# Fitting a nanobody to the helices and loops of a flavin reductase

How does a binder grip a surface built largely from small side chains? On this flavin reductase from Micromonospora, the site combines alanine-rich helices with neighboring loops, mixing nonpolar patches with hydroxyls and backbone groups. Covering the patches releases water, but any polar group buried along the way needs a new partner.

Target sequence: MNGGTRPHPASPDDHLPVTADWICSTCGADWPCATKQSRLLEEYGHDRAALGVYLASCLAAASAELRRVPVDVLQQRFTGWLPRQRRPF

Starting nanobody: QVQLQESGGGLVQAGSSLRLACAATGSISSLLSIGWYRQAPGKQRGMVAIILIGGILLYADSVKGRFTISRDNAKNTVYLQMNSLKPEDTATYYCHAFSLRSSSGVLPVRQYWGQGTQVTVSS

All structures and outcomes here are computed, and none is measured. Residues are numbered sequentially along each chain, without an antibody numbering scheme.

At the start, the nanobody's binding loops, CDR1, CDR2 and CDR3, meet the target helix carrying V53, Y54 and S57, while CDR3 also reaches the target loop around T19. Each round makes one change to the baseline, the best design so far.

## Round 1: F98H

What happens when histidine replaces the phenylalanine in CDR3? F98H is predicted to weaken binding. The binder's F98 rests against target V53 and Y54, whereas the variant cannot be placed reliably. Histidine keeps a flat ring but is smaller and more polar, which probably suits this nonpolar patch less well.

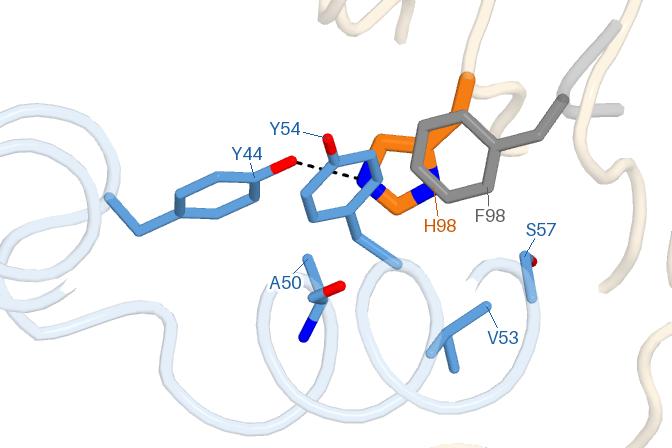
F98H is shown with the old side chain in gray, the new one in orange, and target Y44, A50, V53, Y54 and S57 in blue. Dashes in these pictures mark polar contacts in a single prediction; the text counts only contacts that most of the models share.

## Round 2: V106S

How does serine compare with valine farther along CDR3? V106S is a predicted loss. The binder's valine lies against target L16, a pairing of hydrocarbon side chains. No dependable structure emerges for the variant, but a small hydroxyl-bearing residue would plausibly shield that leucine less well.

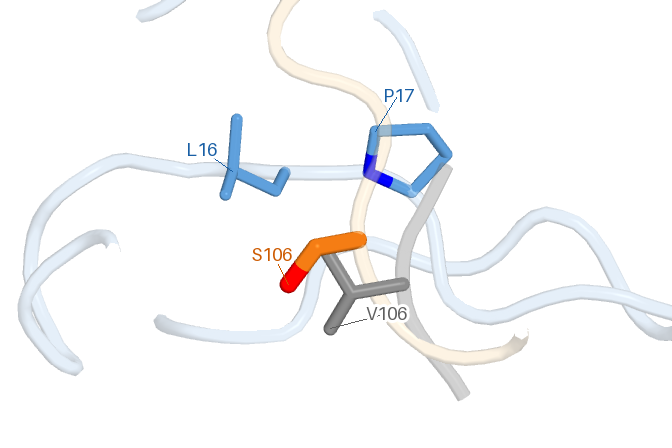
V106S appears beside target L16 and P17.

## Round 3: F98L

Can leucine stand in for the ring at binder position 98? F98L is disfavored by the calculation, and its binding geometry is uncertain. Since leucine is also nonpolar, the result suggests that target V53 and Y54 prefer the breadth or flatness of phenylalanine as well as its oily character.

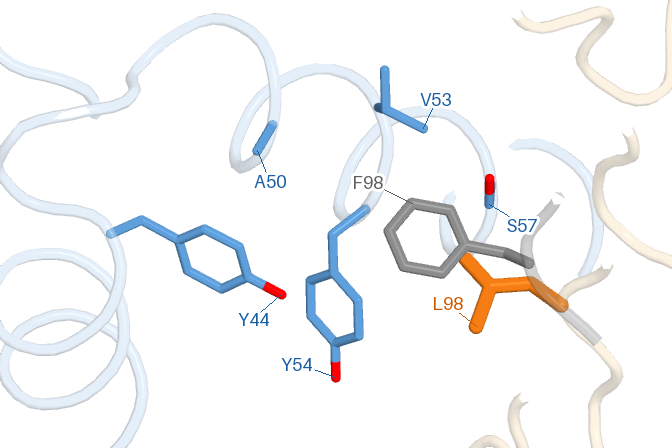
F98L is drawn with target Y44, A50, V53, Y54 and S57.

## Round 4: S33G

What follows from removing a serine side chain in CDR1? S33G is predicted to impair binding. The binder's S33 forms a hydrogen bond with target S57. Glycine has no hydroxyl and loosens the backbone, and either could matter, although the variant's placement is too uncertain to tell.

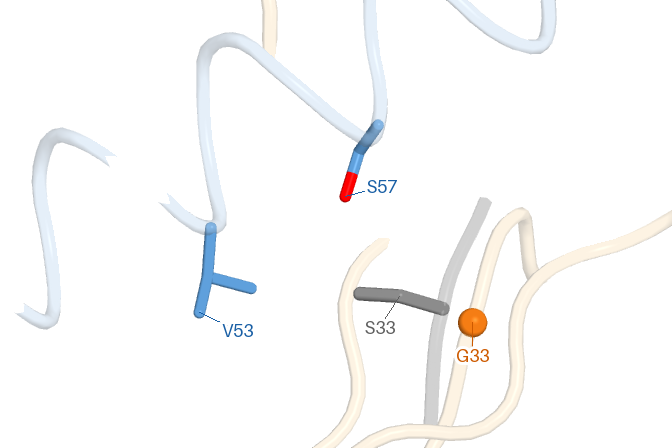
S33G is overlaid on the baseline pose near target V53 and S57.

## Round 5: I56E

What does a negative charge do at position 56 in CDR2? I56E is predicted to improve binding and joins the baseline. Neither the isoleucine nor the glutamate keeps a lasting contact with the target, so the contacts do not explain the gain.

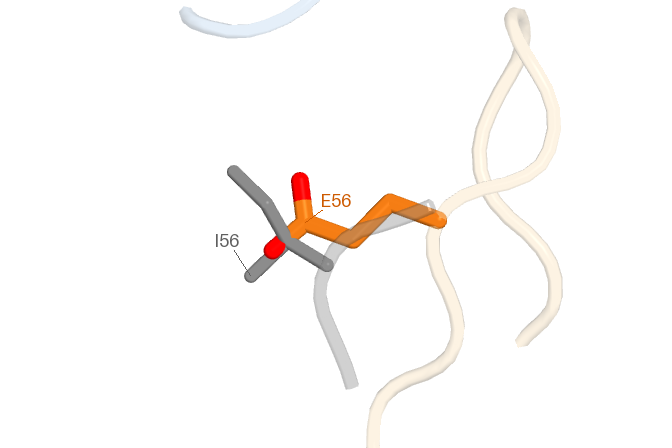
I56E is shown with no target residue near enough to draw.

## Round 6: F98V

How does valine fare at binder position 98? F98V is a large predicted loss against the new baseline. Its contacts cannot be assigned with confidence, but a short, branched side chain probably covers little of target V53 and Y54. Together with histidine and leucine, it points to a need for a broad nonpolar ring.

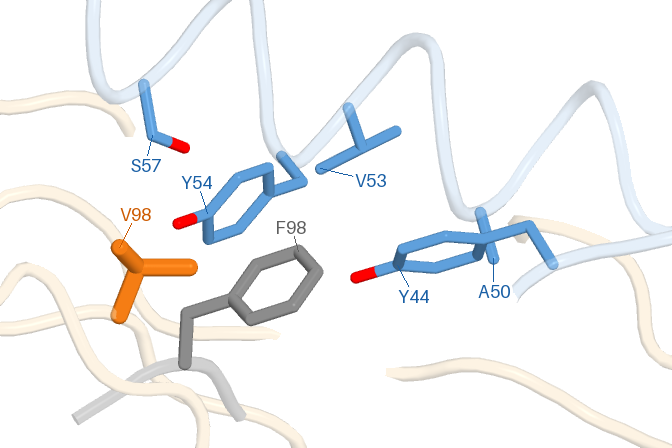
F98V appears with target Y44, A50, V53, Y54 and S57.

## Round 7: Q111L

What if a glutamine late in CDR3 becomes leucine? Q111L is predicted to be severely damaging. The binder's Q111 only grazes target Y44, and the variant has no trustworthy placement. The amide may help through its polarity, but so light a contact does not account for the size of the effect.

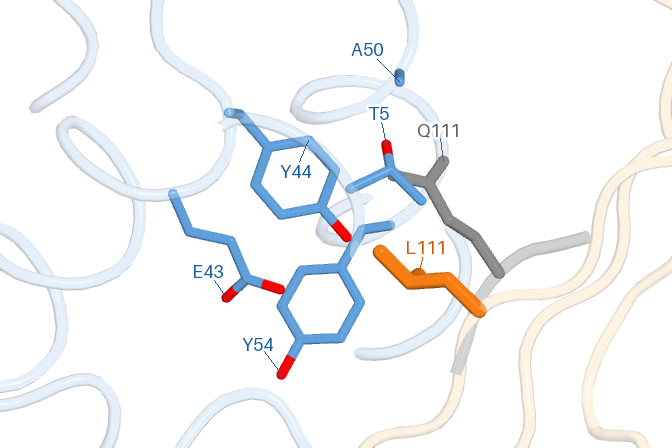
Q111L is drawn with target T5, E43, Y44, A50 and Y54.

## Round 8: I50L

Does it matter where a side chain branches at position 50 in CDR2? I50L is predicted to weaken binding greatly. The binder's I50 sits against target V53, and where the leucine would sit remains unresolved. The two residues are isomers, so shape is a likelier cause than size or polarity.

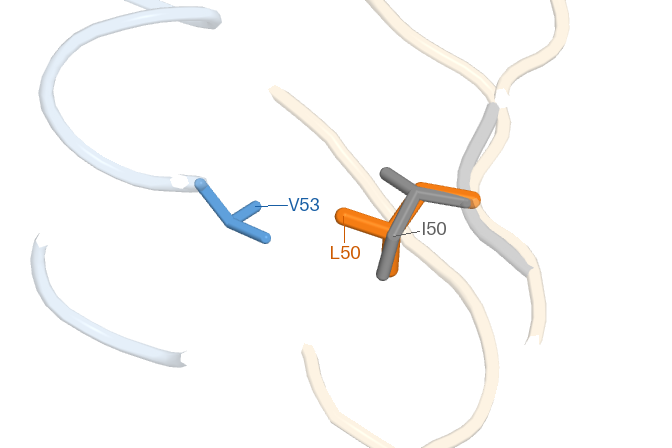
I50L is superimposed on the baseline pose beside target V53.

## Round 9: S33N

How does an amide compare with a hydroxyl at binder position 33? S33N is strongly disfavored by the calculation. Asparagine can form hydrogen bonds, but no reliable model shows whether it inherits serine's bond to target S57. With glycine also disfavored, this position seems to call for a polar group of short reach.

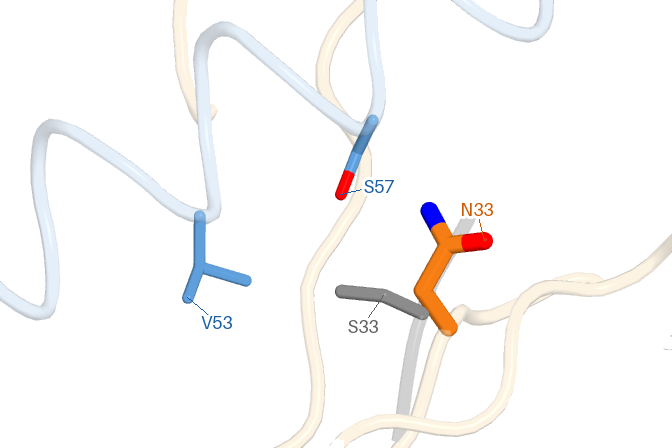
S33N is laid over the baseline pose with target V53 and S57.

## Round 10: I53E

What does glutamate do at position 53 in CDR2? I53E is predicted to impair binding sharply. In the baseline, the binder's I53 brushes target S57, A60 and A61, none of which offers a positive charge. The variant's geometry is unsettled, but drawing a carboxylate out of water beside these residues would probably be costly.

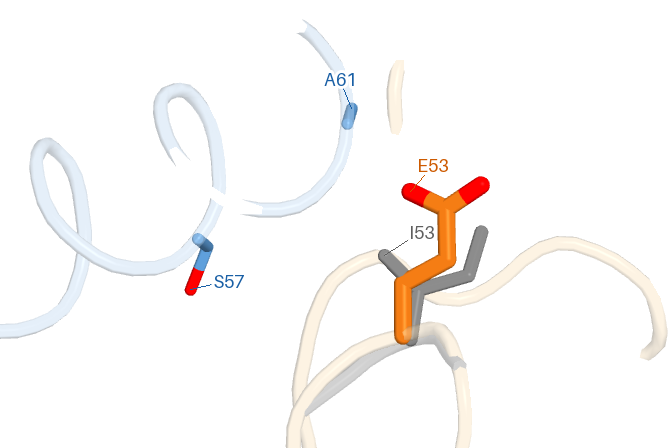
I53E is overlaid on the baseline pose next to target S57 and A61.

## Round 11: P108N

What comes of exchanging the CDR3 proline for asparagine? P108N is a large predicted gain and is carried forward with I56E. Proline only skims target L16, whereas asparagine settles against it, although binder L52 gives up its contact with target S57. Removing proline's backbone constraint may let CDR3 fit the target loop more closely.

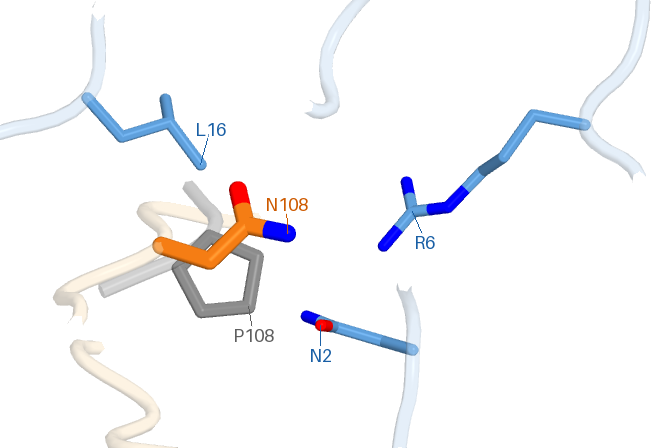
P108N is shown with target N2, R6 and L16.

## Round 12: V109L

What does one more carbon do at position 109 in CDR3? V109L is predicted to strengthen binding and enters the baseline. Valine contacts target Y54, while leucine keeps that contact and extends to S57 and C58. Binder L107 stops packing against target P17, but fuller coverage of the helix apparently outweighs this.

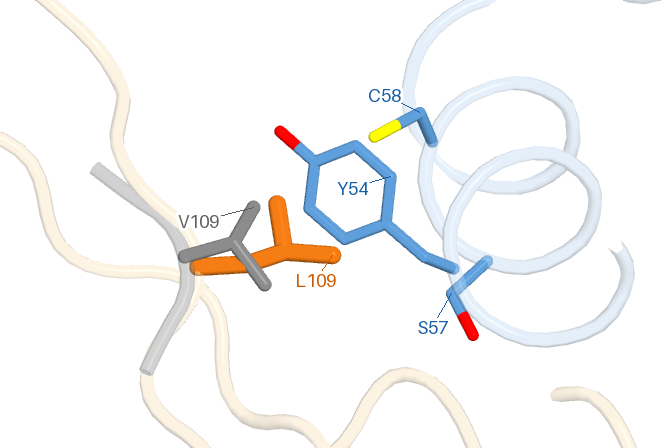
V109L appears against target Y54, S57 and C58.

## Round 13: G105W

What happens when a CDR3 glycine becomes tryptophan? G105W is predicted to be damaging. Both residues form a backbone-to-backbone hydrogen bond with target T19, and tryptophan also leans on that threonine. The added contact does not explain the loss; perhaps the binder loop needs a conformation that glycine adopts more easily.

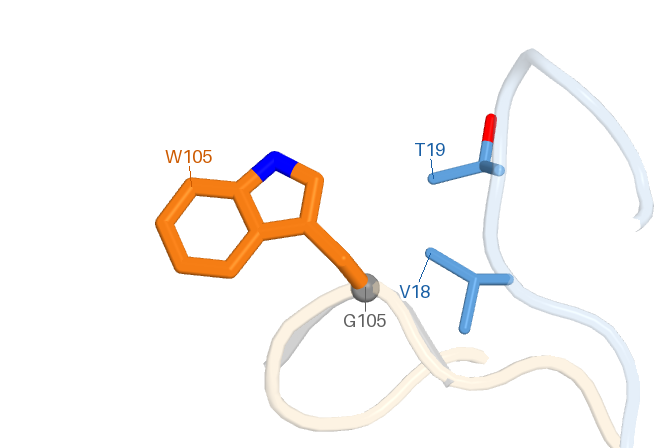
G105W is drawn beside target V18 and T19.

## Round 14: L100T

How does threonine serve in place of leucine at position 100 in CDR3? L100T is a predicted loss. Leucine lightly touches target A61, while threonine has no consistent partner. Elsewhere, binder Y37 gains contact with target V53 and binder G105 gains a backbone hydrogen bond to target T19, but binder L32 leaves target S57. With such scattered shifts, no single cause stands out.

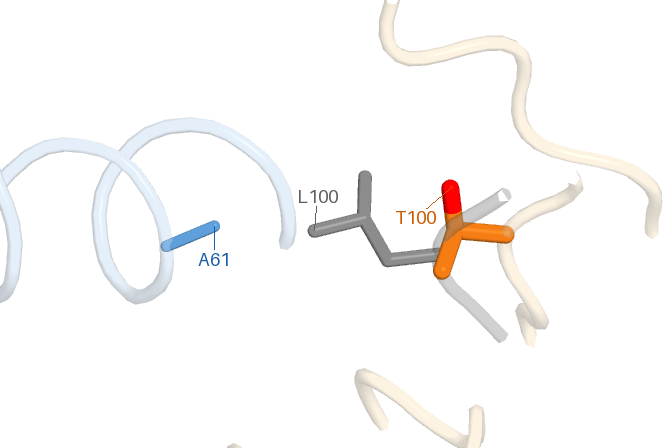
L100T is shown near target A61.

## Round 15: V106I

What does isoleucine bring to binder position 106? V106I is predicted to be tolerated, with essentially no difference, so the baseline keeps valine. Both side chains lie against target L16 and S25. Set beside the serine result, this suggests that a branched nonpolar group matters here and an extra carbon adds little.

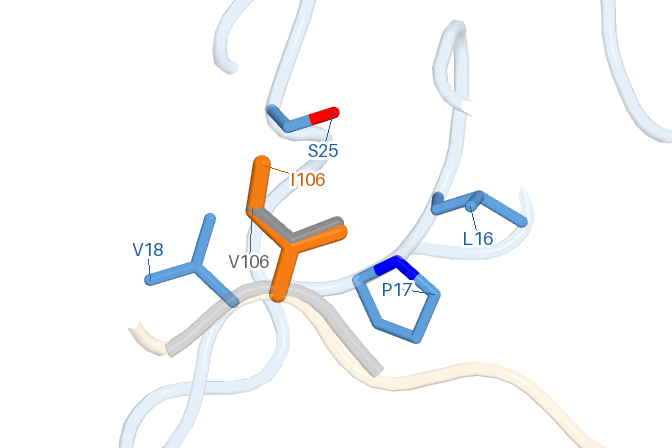
V106I appears with target L16, P17, V18 and S25.

## Round 16: L107Q

What if glutamine takes position 107 in CDR3? L107Q is predicted to weaken binding. It preserves the backbone hydrogen bond with target P17 and the contact with W22, and adds a hydrogen bond to target E65, but loses leucine's packing against T19. The new bond probably fails to repay the lost packing and the cost of taking an amide out of water.

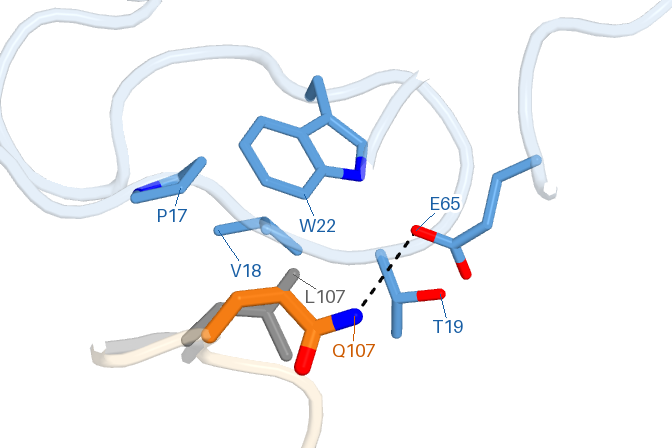
L107Q is drawn among target P17, V18, T19, W22 and E65.

## Round 17: L58D

How does aspartate fare at position 58 in CDR2? L58D is heavily disfavored by the calculation. The binder's leucine makes a glancing contact with target A56, and aspartate makes none that persists. Losing nonpolar cover at the rim may contribute, though this small difference in contacts leaves the large effect mostly unexplained.

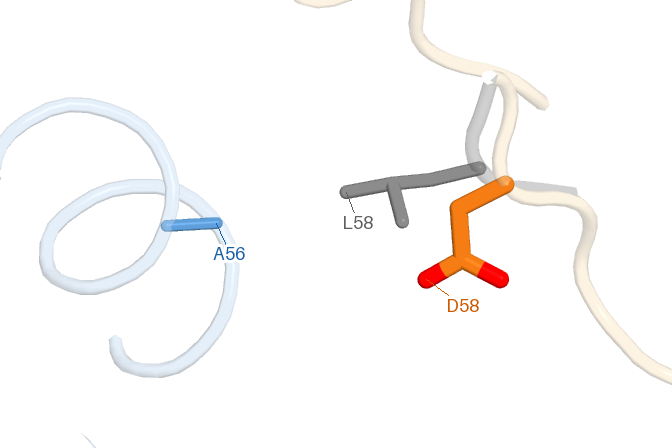
L58D is shown beside target A56.

## Round 18: L109Y

What does an aromatic ring do at binder position 109? L109Y is predicted to impair binding greatly. Tyrosine retains leucine's contacts with target Y54 and C58 but loses S57. Binder F98 also leaves target S57, and binder N108 leaves target L16.

New contacts appear elsewhere: binder Q44 hydrogen-bonds to the backbone of target H46, and binder M47 and I53 meet target V53 and A60, respectively. The pattern suggests that tyrosine overfills a space that leucine fits and valine underfills, shifting the interface.

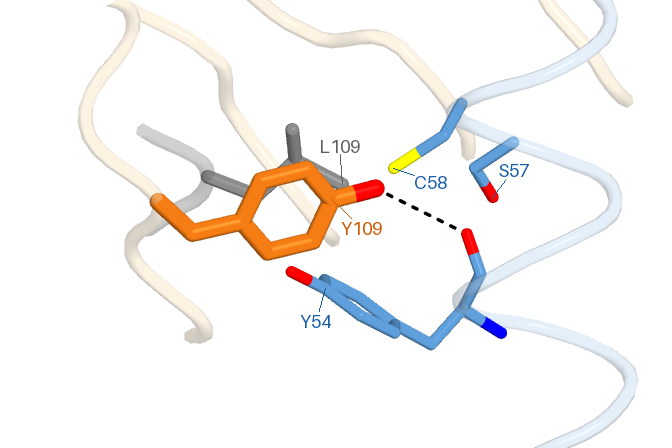
L109Y appears with target Y54, S57 and C58.

## Round 19: L107I

Does it matter where the side chain branches at binder position 107? L107I is predicted to leave binding about the same, and leucine stays. Isoleucine keeps the backbone hydrogen bond with target P17 and the contacts with T19 and W22, while adding packing against P17. Unlike binder position 50, this one seems to accept either isomer.

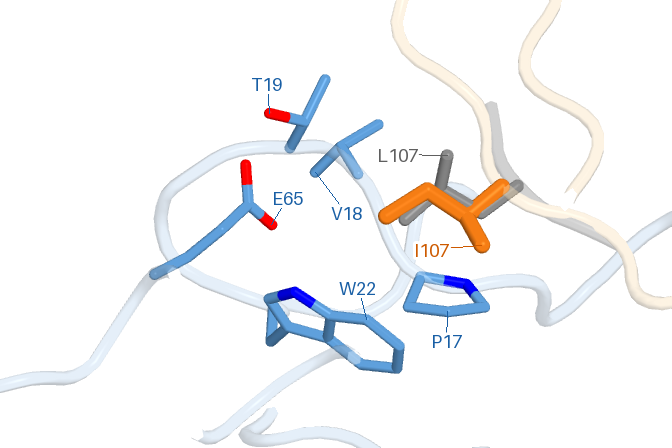
L107I is drawn with target P17, V18, T19, W22 and E65.

## The resulting design: I56E+P108N+V109L

The best design overall carries I56E+P108N+V109L, a large predicted gain over the start, and its interface is modelled with confidence.

Final sequence: QVQLQESGGGLVQAGSSLRLACAATGSISSLLSIGWYRQAPGKQRGMVAIILIGGELLYADSVKGRFTISRDNAKNTVYLQMNSLKPEDTATYYCHAFSLRSSSGVLNLRQYWGQGTQVTVSS

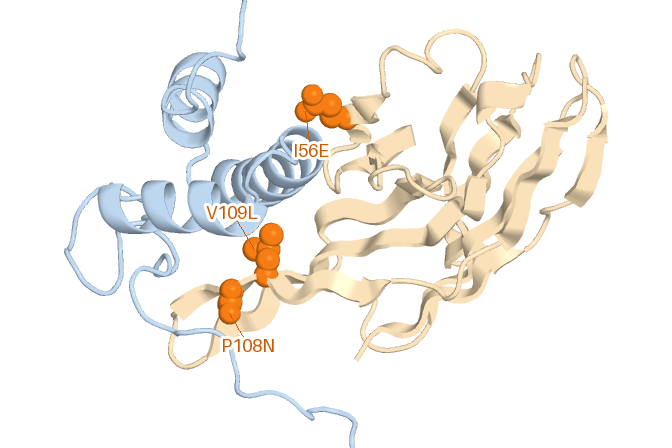
The whole final complex shows the target in pale blue and the binder in pale orange, with the side chains of I56E+P108N+V109L as orange spheres.

## What this target wants from a binder

Along the target helix from V53 to C58, the predictions favor closely fitted nonpolar side chains: a phenyl ring at binder position 98, isoleucine at 50 and leucine at 109. Among them, binder S33 supplies a small hydrogen-bonding partner for target S57.

Along the target loop, they favor backbone pairing, with binder G105 bonded to target T19 and binder L107 to target P17. Branched hydrocarbons suit this stretch of the binder, with valine or isoleucine at 106 and leucine or isoleucine at 107. Asparagine is preferred to proline at 108. Outside the main contacts, glutamate is predicted to be advantageous at binder position 56, while the lightly touching I53, L58, L100 and Q111 each fare better than the replacement tried.

The predictions argue against negative charge at binder positions 53 and 58, bulky rings at 105 and 109, and polar replacements at 98, 106 and 107, even when a change brings a new contact or hydrogen bond.